Mutating a minibinder against a Pyrodictium NikR domain

The target was the transcription factor NikR nickel binding C-terminal domain-containing protein from Pyrodictium.

Target sequence: MVVKTGVALPDHVYQQLLEVSRNMGYTSVSRAIRDAVELFIAFNRWWSHRGRVSGTLQLLAPKSNEALASSLQRLLSEYSDVVHSATLIIASPGYILYIIAVRGEGGRVKSLYKHLARLRGVLSIQAALLPSPEGGGASLAQPREDLRGERP

Starting minibinder: HEKRKYWSSEDGKVKGFIREVDGKIKRLLLRVTTKKDRTLNLIYDDEEGIPFEDLVEGLNLLYRVAPGLLTEENLKNMEKIMREIIEYARER

Modelled complex:
């Protein structure tokens, strides 16, 4: 059984959808929309999760933004109960990738994500979160970077 | 010609690393242990060599986000190691 419904899209969004669909090899825009909606549903399933979650929040921002850094400091401190670790990666000129490993109450993590997404100067933000098993363990989802391989 | 330089606080909770190739700093690492015994990290890579001003800016950025996550002692140790790294880099 198929439900048929209409949507209204801004012209620039529709044009981007056409371009992306073509590049991905879709022969039907309807199939591309279906797949996009399925991804949206799957992504938001964890947003509805009431229990503990673990994973990462990834934030891309310009390197030289003092106000962003100050706001980030405040948020990381305020949400220190769910911030497991943070890594700042500078591998492209002028940009910083923030990788924030999180573990804790889903509502707190979602709140942190939303505040991060509103920060002025944020170019892109992504979340990769999974339901966390109950227990005393911390998340192991932080990026693998340590100084063991760099020491004598 | 490659050179590596390491820094560590006495308690090992602040660690720095620089990798140089032909007199150019191509990698900077700074790792700080947080109050919850986790990590706050800076990873700076530049195949062209990290300019001195950008190296300082990267270190200051990590330091700016650190308060609230670190003990006062580790924040002081972080400042000390950052100054040592900056002095080393300035002489390059």
């Amino acid at each position: 059984m198929v439900v048929k419904t209409g949507v209204a899209l801004p012209d620039h969004v529709y044009q981007q959808l056409l371009e992306v669909s073509r590049n991905m090899g879709y022969t039907s825009v309807s199939r591309a929309i279906r797949d996009a909606v399925e991804l949206f549903i799957a992504f938001n399933r964890w947003w509805s999760h009431r229990g503990r979650v673990s994973g990462t929040l990834q934030l891309l921002a310009p390197k030289s933004n003092e106000a962003l850094a100050s706001s980030l400091q405040r948020l990381l401190s305020e949400y220190s109960d769910v911030v497991h670790s943070a890594t700042l990666i500078i591998a492209s000129p002028g940009y910083i990738l923030y990788i924030i490993a999180v573990r804790g109450e889903g509502g707190r993590v979602k709140s942190l994500y939303k505040h991060l997404a509103r920060l002025r100067g944020v170019l892109s933000i992504q979340a990769a979160l999974l339901p966390s098993p109950e227990g005393g363990g911390a998340s192991l989802a932080q990026p693998r970077e340590d100084l063991r391989g760099e020491r004598p | 010609h490659e050179k590596r330089k390491y820094w560590s606080s006495e308690d090992g909770k602040v660690k720095g690393f620089i990798r140089e190739v032909d007199g150019k700093i191509k990698r900077l690492l700074l790792r700080v242990t947080t109050k919850k015994d986790r990590t706050l990290n800076l990873i700076y890579d530049d195949e062209e060599g990290i300019p001195f001003e950008d190296l300082v800016e990267g270190l200051n950025l990590l330091y700016r986000v650190a308060p609230g996550l670190l003990t006062e002692e580790n924040l002081k140790n972080m400042e000390k190691i950052m100054r040592e790294i900056i002095e080393y880099a300035r002489e390059r």

All structures and binding effects described here were computed, and only experiments could confirm them.

(1) N41I was predicted to leave affinity about unchanged. Asn41, on the binder's fourth strand, hydrogen-bonded to target Thr87 while its backbone paired with target Ala86 and Leu88. Isoleucine gave up the Thr87 bond but still lay against that residue and kept the pairing. The polar side chain therefore seemed dispensable, although new bonds near target His84 may have compensated. The starting design was kept.

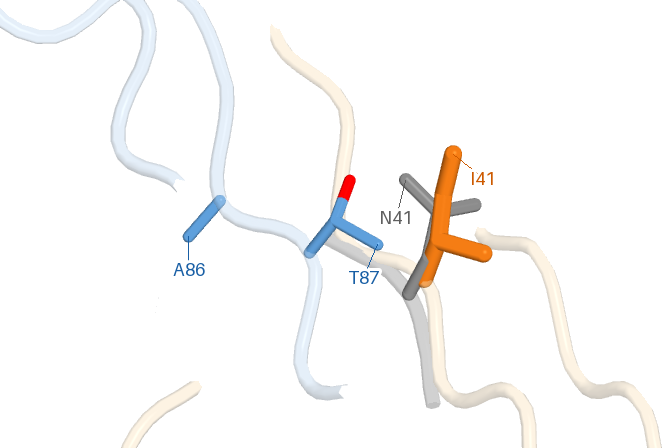
N41I beside target Ala86 and Thr87, with the old side chain gray, the new one orange and target residues blue. Dashes in these pictures mark polar contacts in a single prediction; a bond that most other predictions lack is treated as absent in the text.

(2) With Y44L+D54Y present, the binder's predicted hold on the target loosened greatly. Tyr44, on the fourth strand, had rested on target Ile90 and hydrogen-bonded to target Lys63, with which Asp54 in the binder's first helix formed a salt bridge. The variant could not be placed reliably on the target, so its contacts were unknown and neither mutation could be singled out. Both were dropped.

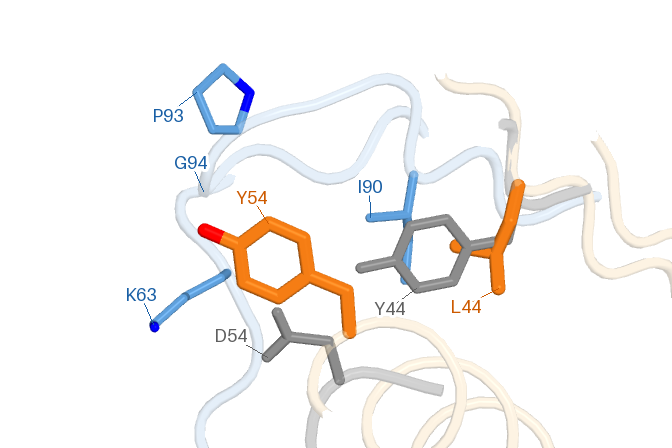
Y44L+D54Y with target Lys63, Ile90, Pro93 and Gly94.

(3) T39I gave a better predicted binder. This fourth-strand position paired with target Ala86 through its backbone both before and after, and the only other change was a lost bond between binder Pro67 and target Gln73. The contacts did not explain the gain, though isoleucine does keep threonine's strand-friendly branching while being more hydrophobic. This became the best design so far.

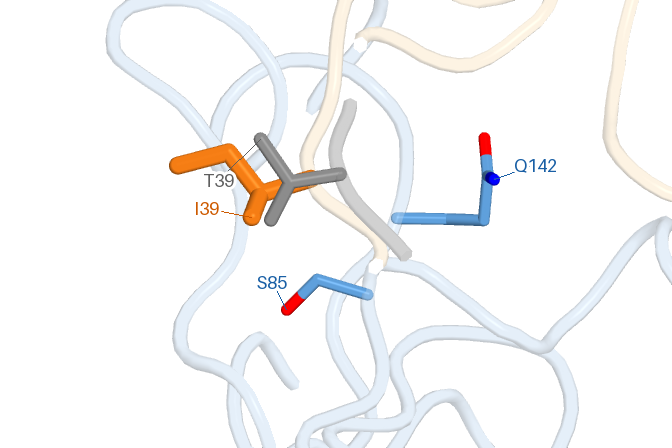
T39I with target Ser85 and Gln142.

(4) The modelled interaction of the R64N+L69N variant lost strength against the best design so far. In the binder's first helix, Arg64 had formed a salt bridge with target Glu66, and Leu69 had nestled against target Leu76 and Ser80. Asn64 hardly reached the target, while Asn69 hydrogen-bonded to the backbone of target Gln73 and Ser77. These bonds may have been poor compensation for the lost charge pair or hydrophobic contact, and neither mutation was kept.

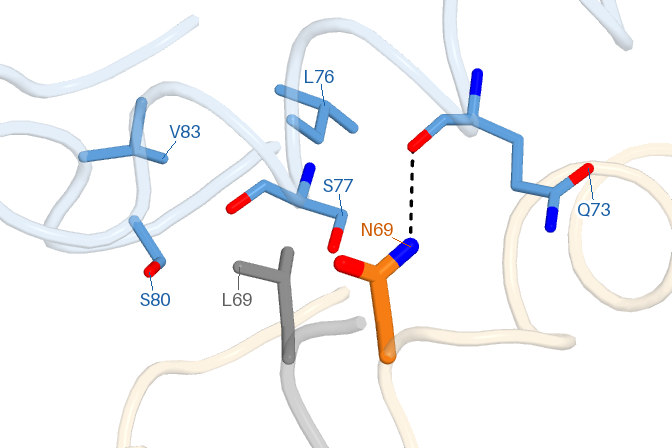
L69N with target Gln73, Leu76, Ser77, Ser80 and Val83.

(5) Following Y44V, the target was predicted to be bound less well than by the best design so far. Valine still touched target Ile90, as tyrosine had, but binder Leu62 lost contact with target Leu88 while other contacts formed elsewhere. The smaller side chain may have shifted the packing, although no clear cause emerged. Tyr44 stayed.

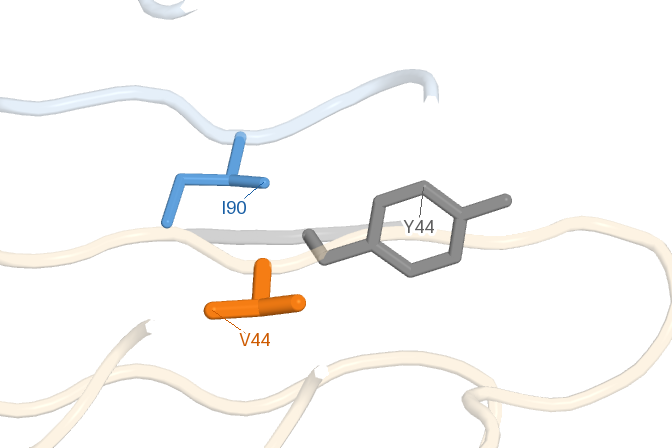
Y44V against target Ile90.

(6) Set against the best design so far, the D54N variant was indistinguishable in predicted binding. Asparagine resembles aspartate but lacks its charge, and the salt bridge to target Lys63 dwindled to a glancing contact. Exposed charge pairs often contribute little because water competes for both partners, which may have applied here. Asp54 was retained.

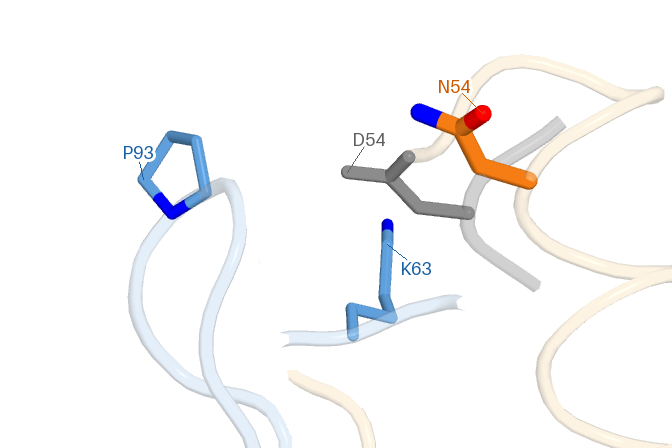
D54N near target Lys63 and Pro93.

(7) T33I+I39E lowered predicted affinity. Position 33, on the binder's third strand, made no lasting target contact in either form, and Glu39 kept the backbone pairing with target Ala86. Glutamate is charged and less suited to strands than isoleucine, but an effect of Ile33 on the fold was also possible. The contacts did not settle the matter, and the pair was discarded.

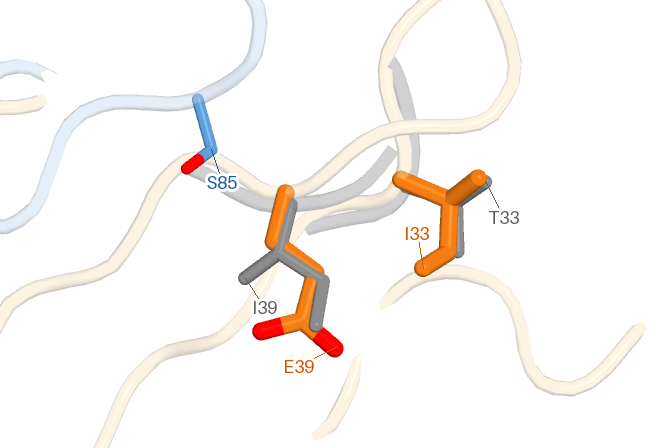
T33I+I39E with target Ser85.

(8) With Y44V+P67S present, the binder's predicted hold tightened. Val44 again sat on target Ile90. In the binder's helix, Pro67 had only grazed target Gln73, whereas Ser67 hydrogen-bonded to it; the backbones of binder Arg64 and Val65 also bonded to Gln73, and Leu69 leaned on it. Since Y44V alone had been unfavorable, the gain pointed to P67S, at least alongside Val44. Removing proline's rigid ring may have let the segment settle around Gln73. Both mutations were carried forward.

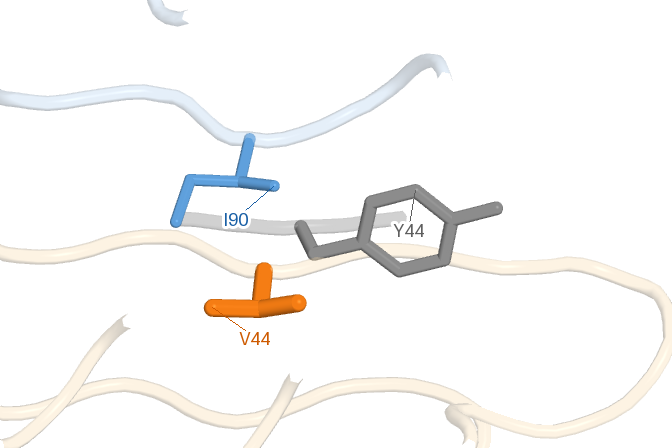
Y44V, from the Y44V+P67S variant, against target Ile90.

(9) I39A+I43P gave a much worse predicted binder. Pro43 still touched target Thr87 and Ile89, but the backbone bonds that Ile43 had made to target Leu88 and Ile90 vanished. Proline has no amide hydrogen to donate and fits poorly in a paired strand. Ala39 also lost the backbone pairing with target His84. The strand thus appeared to fray at both ends, and the variant was rejected.

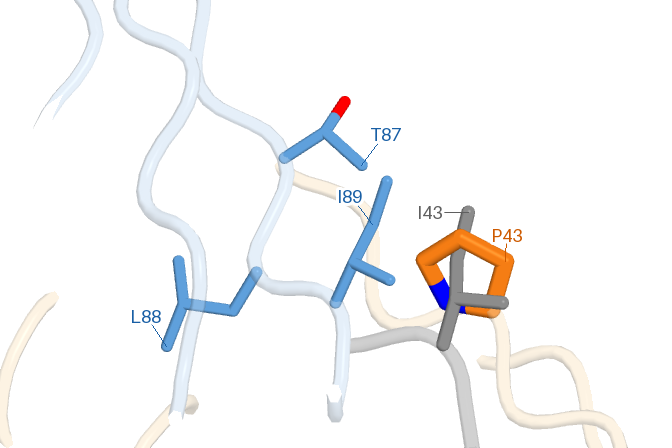
I43P with target Thr87, Leu88 and Ile89.

(10) The modelled interaction of the V65Y variant lost a great deal of strength against the best design so far. Val65, in the binder's helix, had touched target Ala69. Tyrosine reached target Leu72, Gln73, Leu88 and Tyr98, hydrogen-bonding to the last, but binder Leu40 came off target Ala86 and binder Leu69 off Gln73. The ring was probably too bulky, gaining contacts at its neighbors' expense. Val65 stayed.

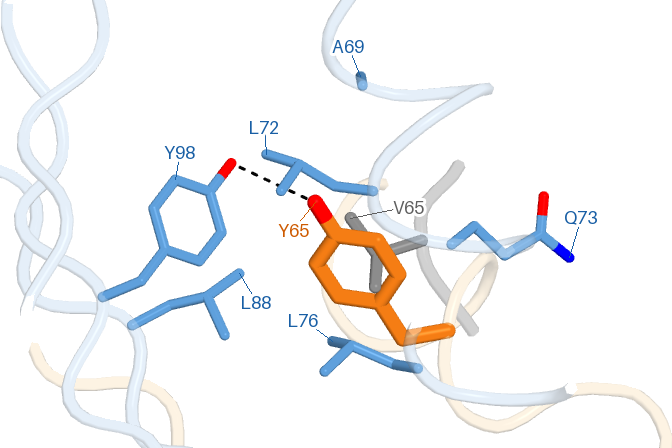
V65Y among target Ala69, Leu72, Gln73, Leu76, Leu88 and Tyr98.

(11) Following R64A, the target was predicted to be bound about as well as before. Alanine lost arginine's contact with target Glu66 but kept the backbone bond to target Gln73. The long, charged side chain apparently added little, which hinted that L69N had been the costlier mutation in variant 4, though the background had since changed. R64A was not adopted.

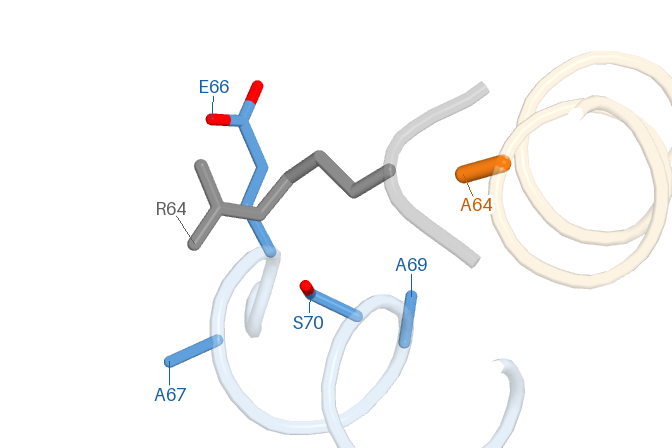
R64A near target Glu66, Ala67, Ala69 and Ser70.

(12) Compared with the best design so far, the L62P+L69I variant was far inferior in predicted binding. Pro62 still touched target Leu88, but Ile69 kept only target Leu76, where leucine had also reached Gln73 and Ser77. The backbones of binder Arg64 and Val65 let go of Gln73. Proline tends to break helices and isoleucine branches close to the backbone, so either could have disturbed this segment. Both were dropped.

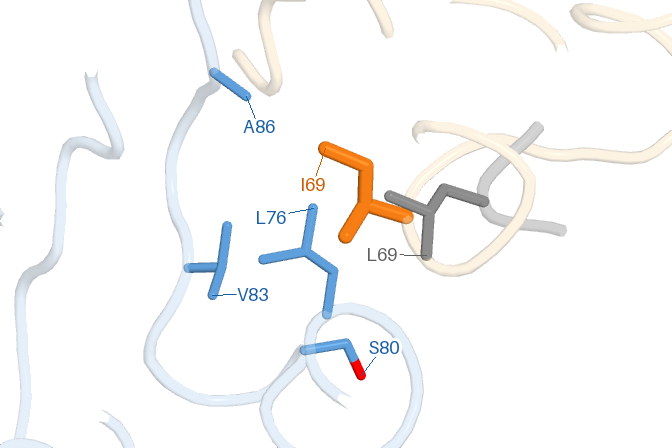
L69I with target Leu76, Ser80, Val83 and Ala86, the old binder overlaid on the new pose.

(13) L40R lowered predicted affinity. Arginine lay against target Ala86 as leucine had, but binder Arg38 lost its bond to target Ser80, and binder Leu61 lost contact with target Leu88. A long, charged side chain on the fourth strand probably fitted badly beside this nonpolar surface. Leu40 was kept.

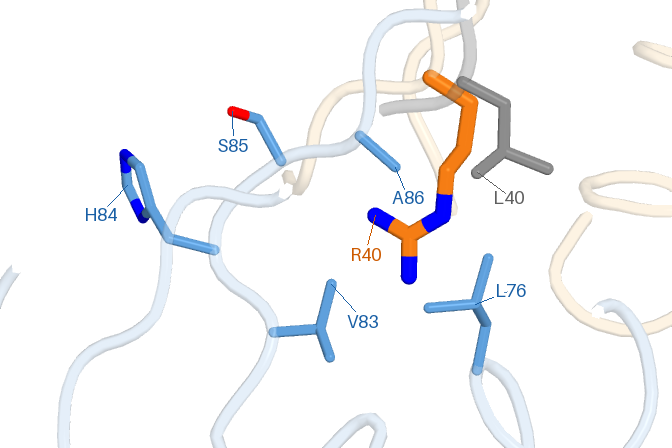
L40R with target Leu76, Val83, His84, Ser85 and Ala86.

(14) With R38Y+A66L present, the predicted hold loosened sharply. Tyr38, on the fourth strand, kept arginine's contact with target His84 but not its bonds to the backbone of target Ser80 and Val83. In the helix, Ala66 had merely brushed target Gln73, whereas Leu66 reached target Ala86. Binder Ile43 also came away from target Ile89. The added bulk may have shifted the binder, but the two effects could not be separated, and neither mutation was kept.

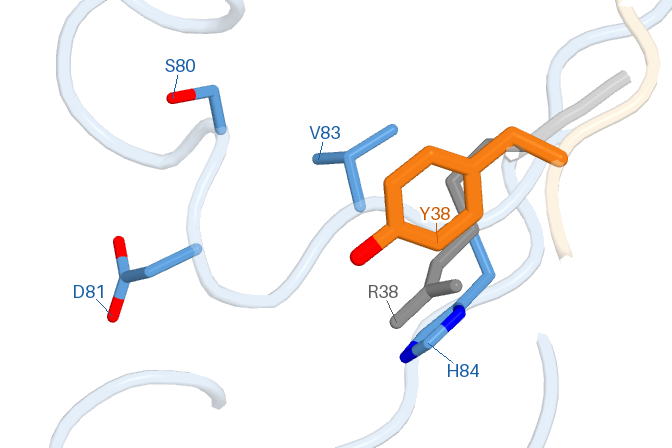
R38Y with target Ser80, Asp81, Val83 and His84, the old binder overlaid on the new pose.

(15) L61V brought no appreciable change in predicted binding. Leu61, in the binder's helix, touched target Leu88 and Ile96, while the shorter valine reached only Ile96. Binder Leu62 still covered Leu88, perhaps making the loss tolerable. Leu61 remained.

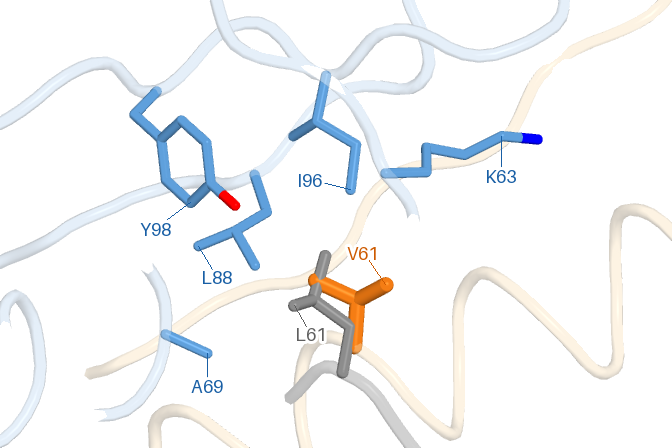
L61V with target Lys63, Ala69, Leu88, Ile96 and Tyr98.

(16) The modelled interaction of the R38I variant gained strength over the best design so far. Arginine's contact with target His84 and its bonds to the target backbone gave way to isoleucine packing against target Leu76, Ser80 and Val83. Binder Lys36 also settled against Ser80. A compact, branched hydrophobe seemed to suit this largely nonpolar patch better than a flexible, charged chain. R38I was carried forward.

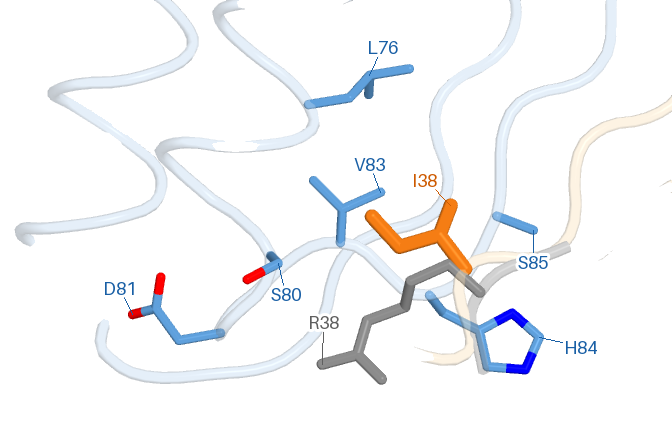
R38I with target Leu76, Ser80, Asp81, Val83, His84 and Ser85.

(17) Following K36S, the target was predicted to be bound about as well as by the best design so far. Lys36, in a binder loop, had rested against target Ser80, which serine scarcely reached. That contact seemed to matter little, and Lys36 was left in place.

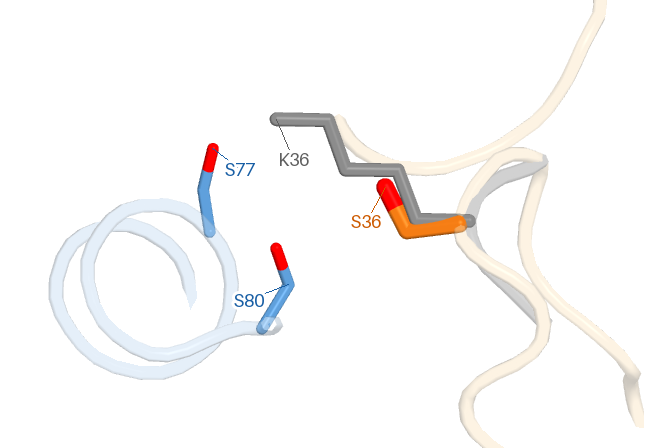
K36S near target Ser77 and Ser80.

The best design overall was variant 16, carrying R38I+T39I+Y44V+P67S, and it was predicted to bind far better than the starting design.

Final sequence: HEKRKYWSSEDGKVKGFIREVDGKIKRLLLRVTTKKDIILNLIVDDEEGIPFEDLVEGLNLLYRVASGLLTEENLKNMEKIMREIIEYARER

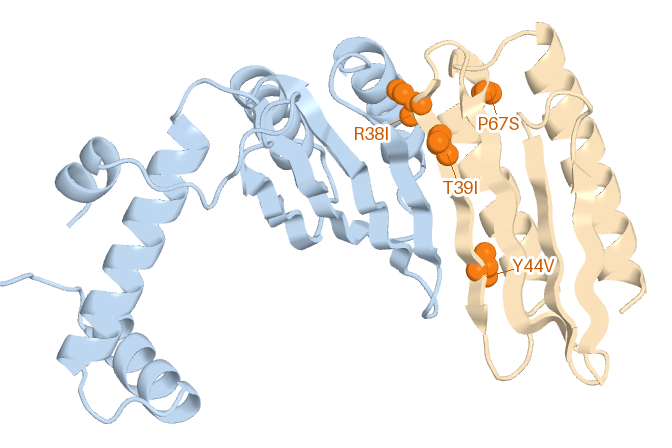
The final complex, with the target pale blue, the binder pale orange and side chains that differ from the start as orange spheres.

The predictions favored a binder whose strand paired, through positions 39, 41 and 43, with the target's strand from His84 to Ile90. Isoleucine was preferred at binder positions 38 and 39, the former covering target Leu76 and Val83, and leucine was preferred to arginine at 40. On the binder's helix, hydrophobic residues at 61 and 62 covered target Leu88 and Ile96, a small valine suited 65, and Leu69 lay against target Leu76. Backbone bonds from binder positions 64 and 65 to target Gln73 appeared with Ser67 and persisted in the final model, although the serine's own bond did not. Val44 was favorable only in combination with Ser67.

The polar side chains at binder positions 36, 41, 54 and 64 could each be replaced with little predicted effect. The predictions disfavored a bulky ring at 65 and arginine at 40 and, less certainly because they came paired with other mutations, proline at 43 or 62, glutamate or alanine at 39, and replacements for Leu69.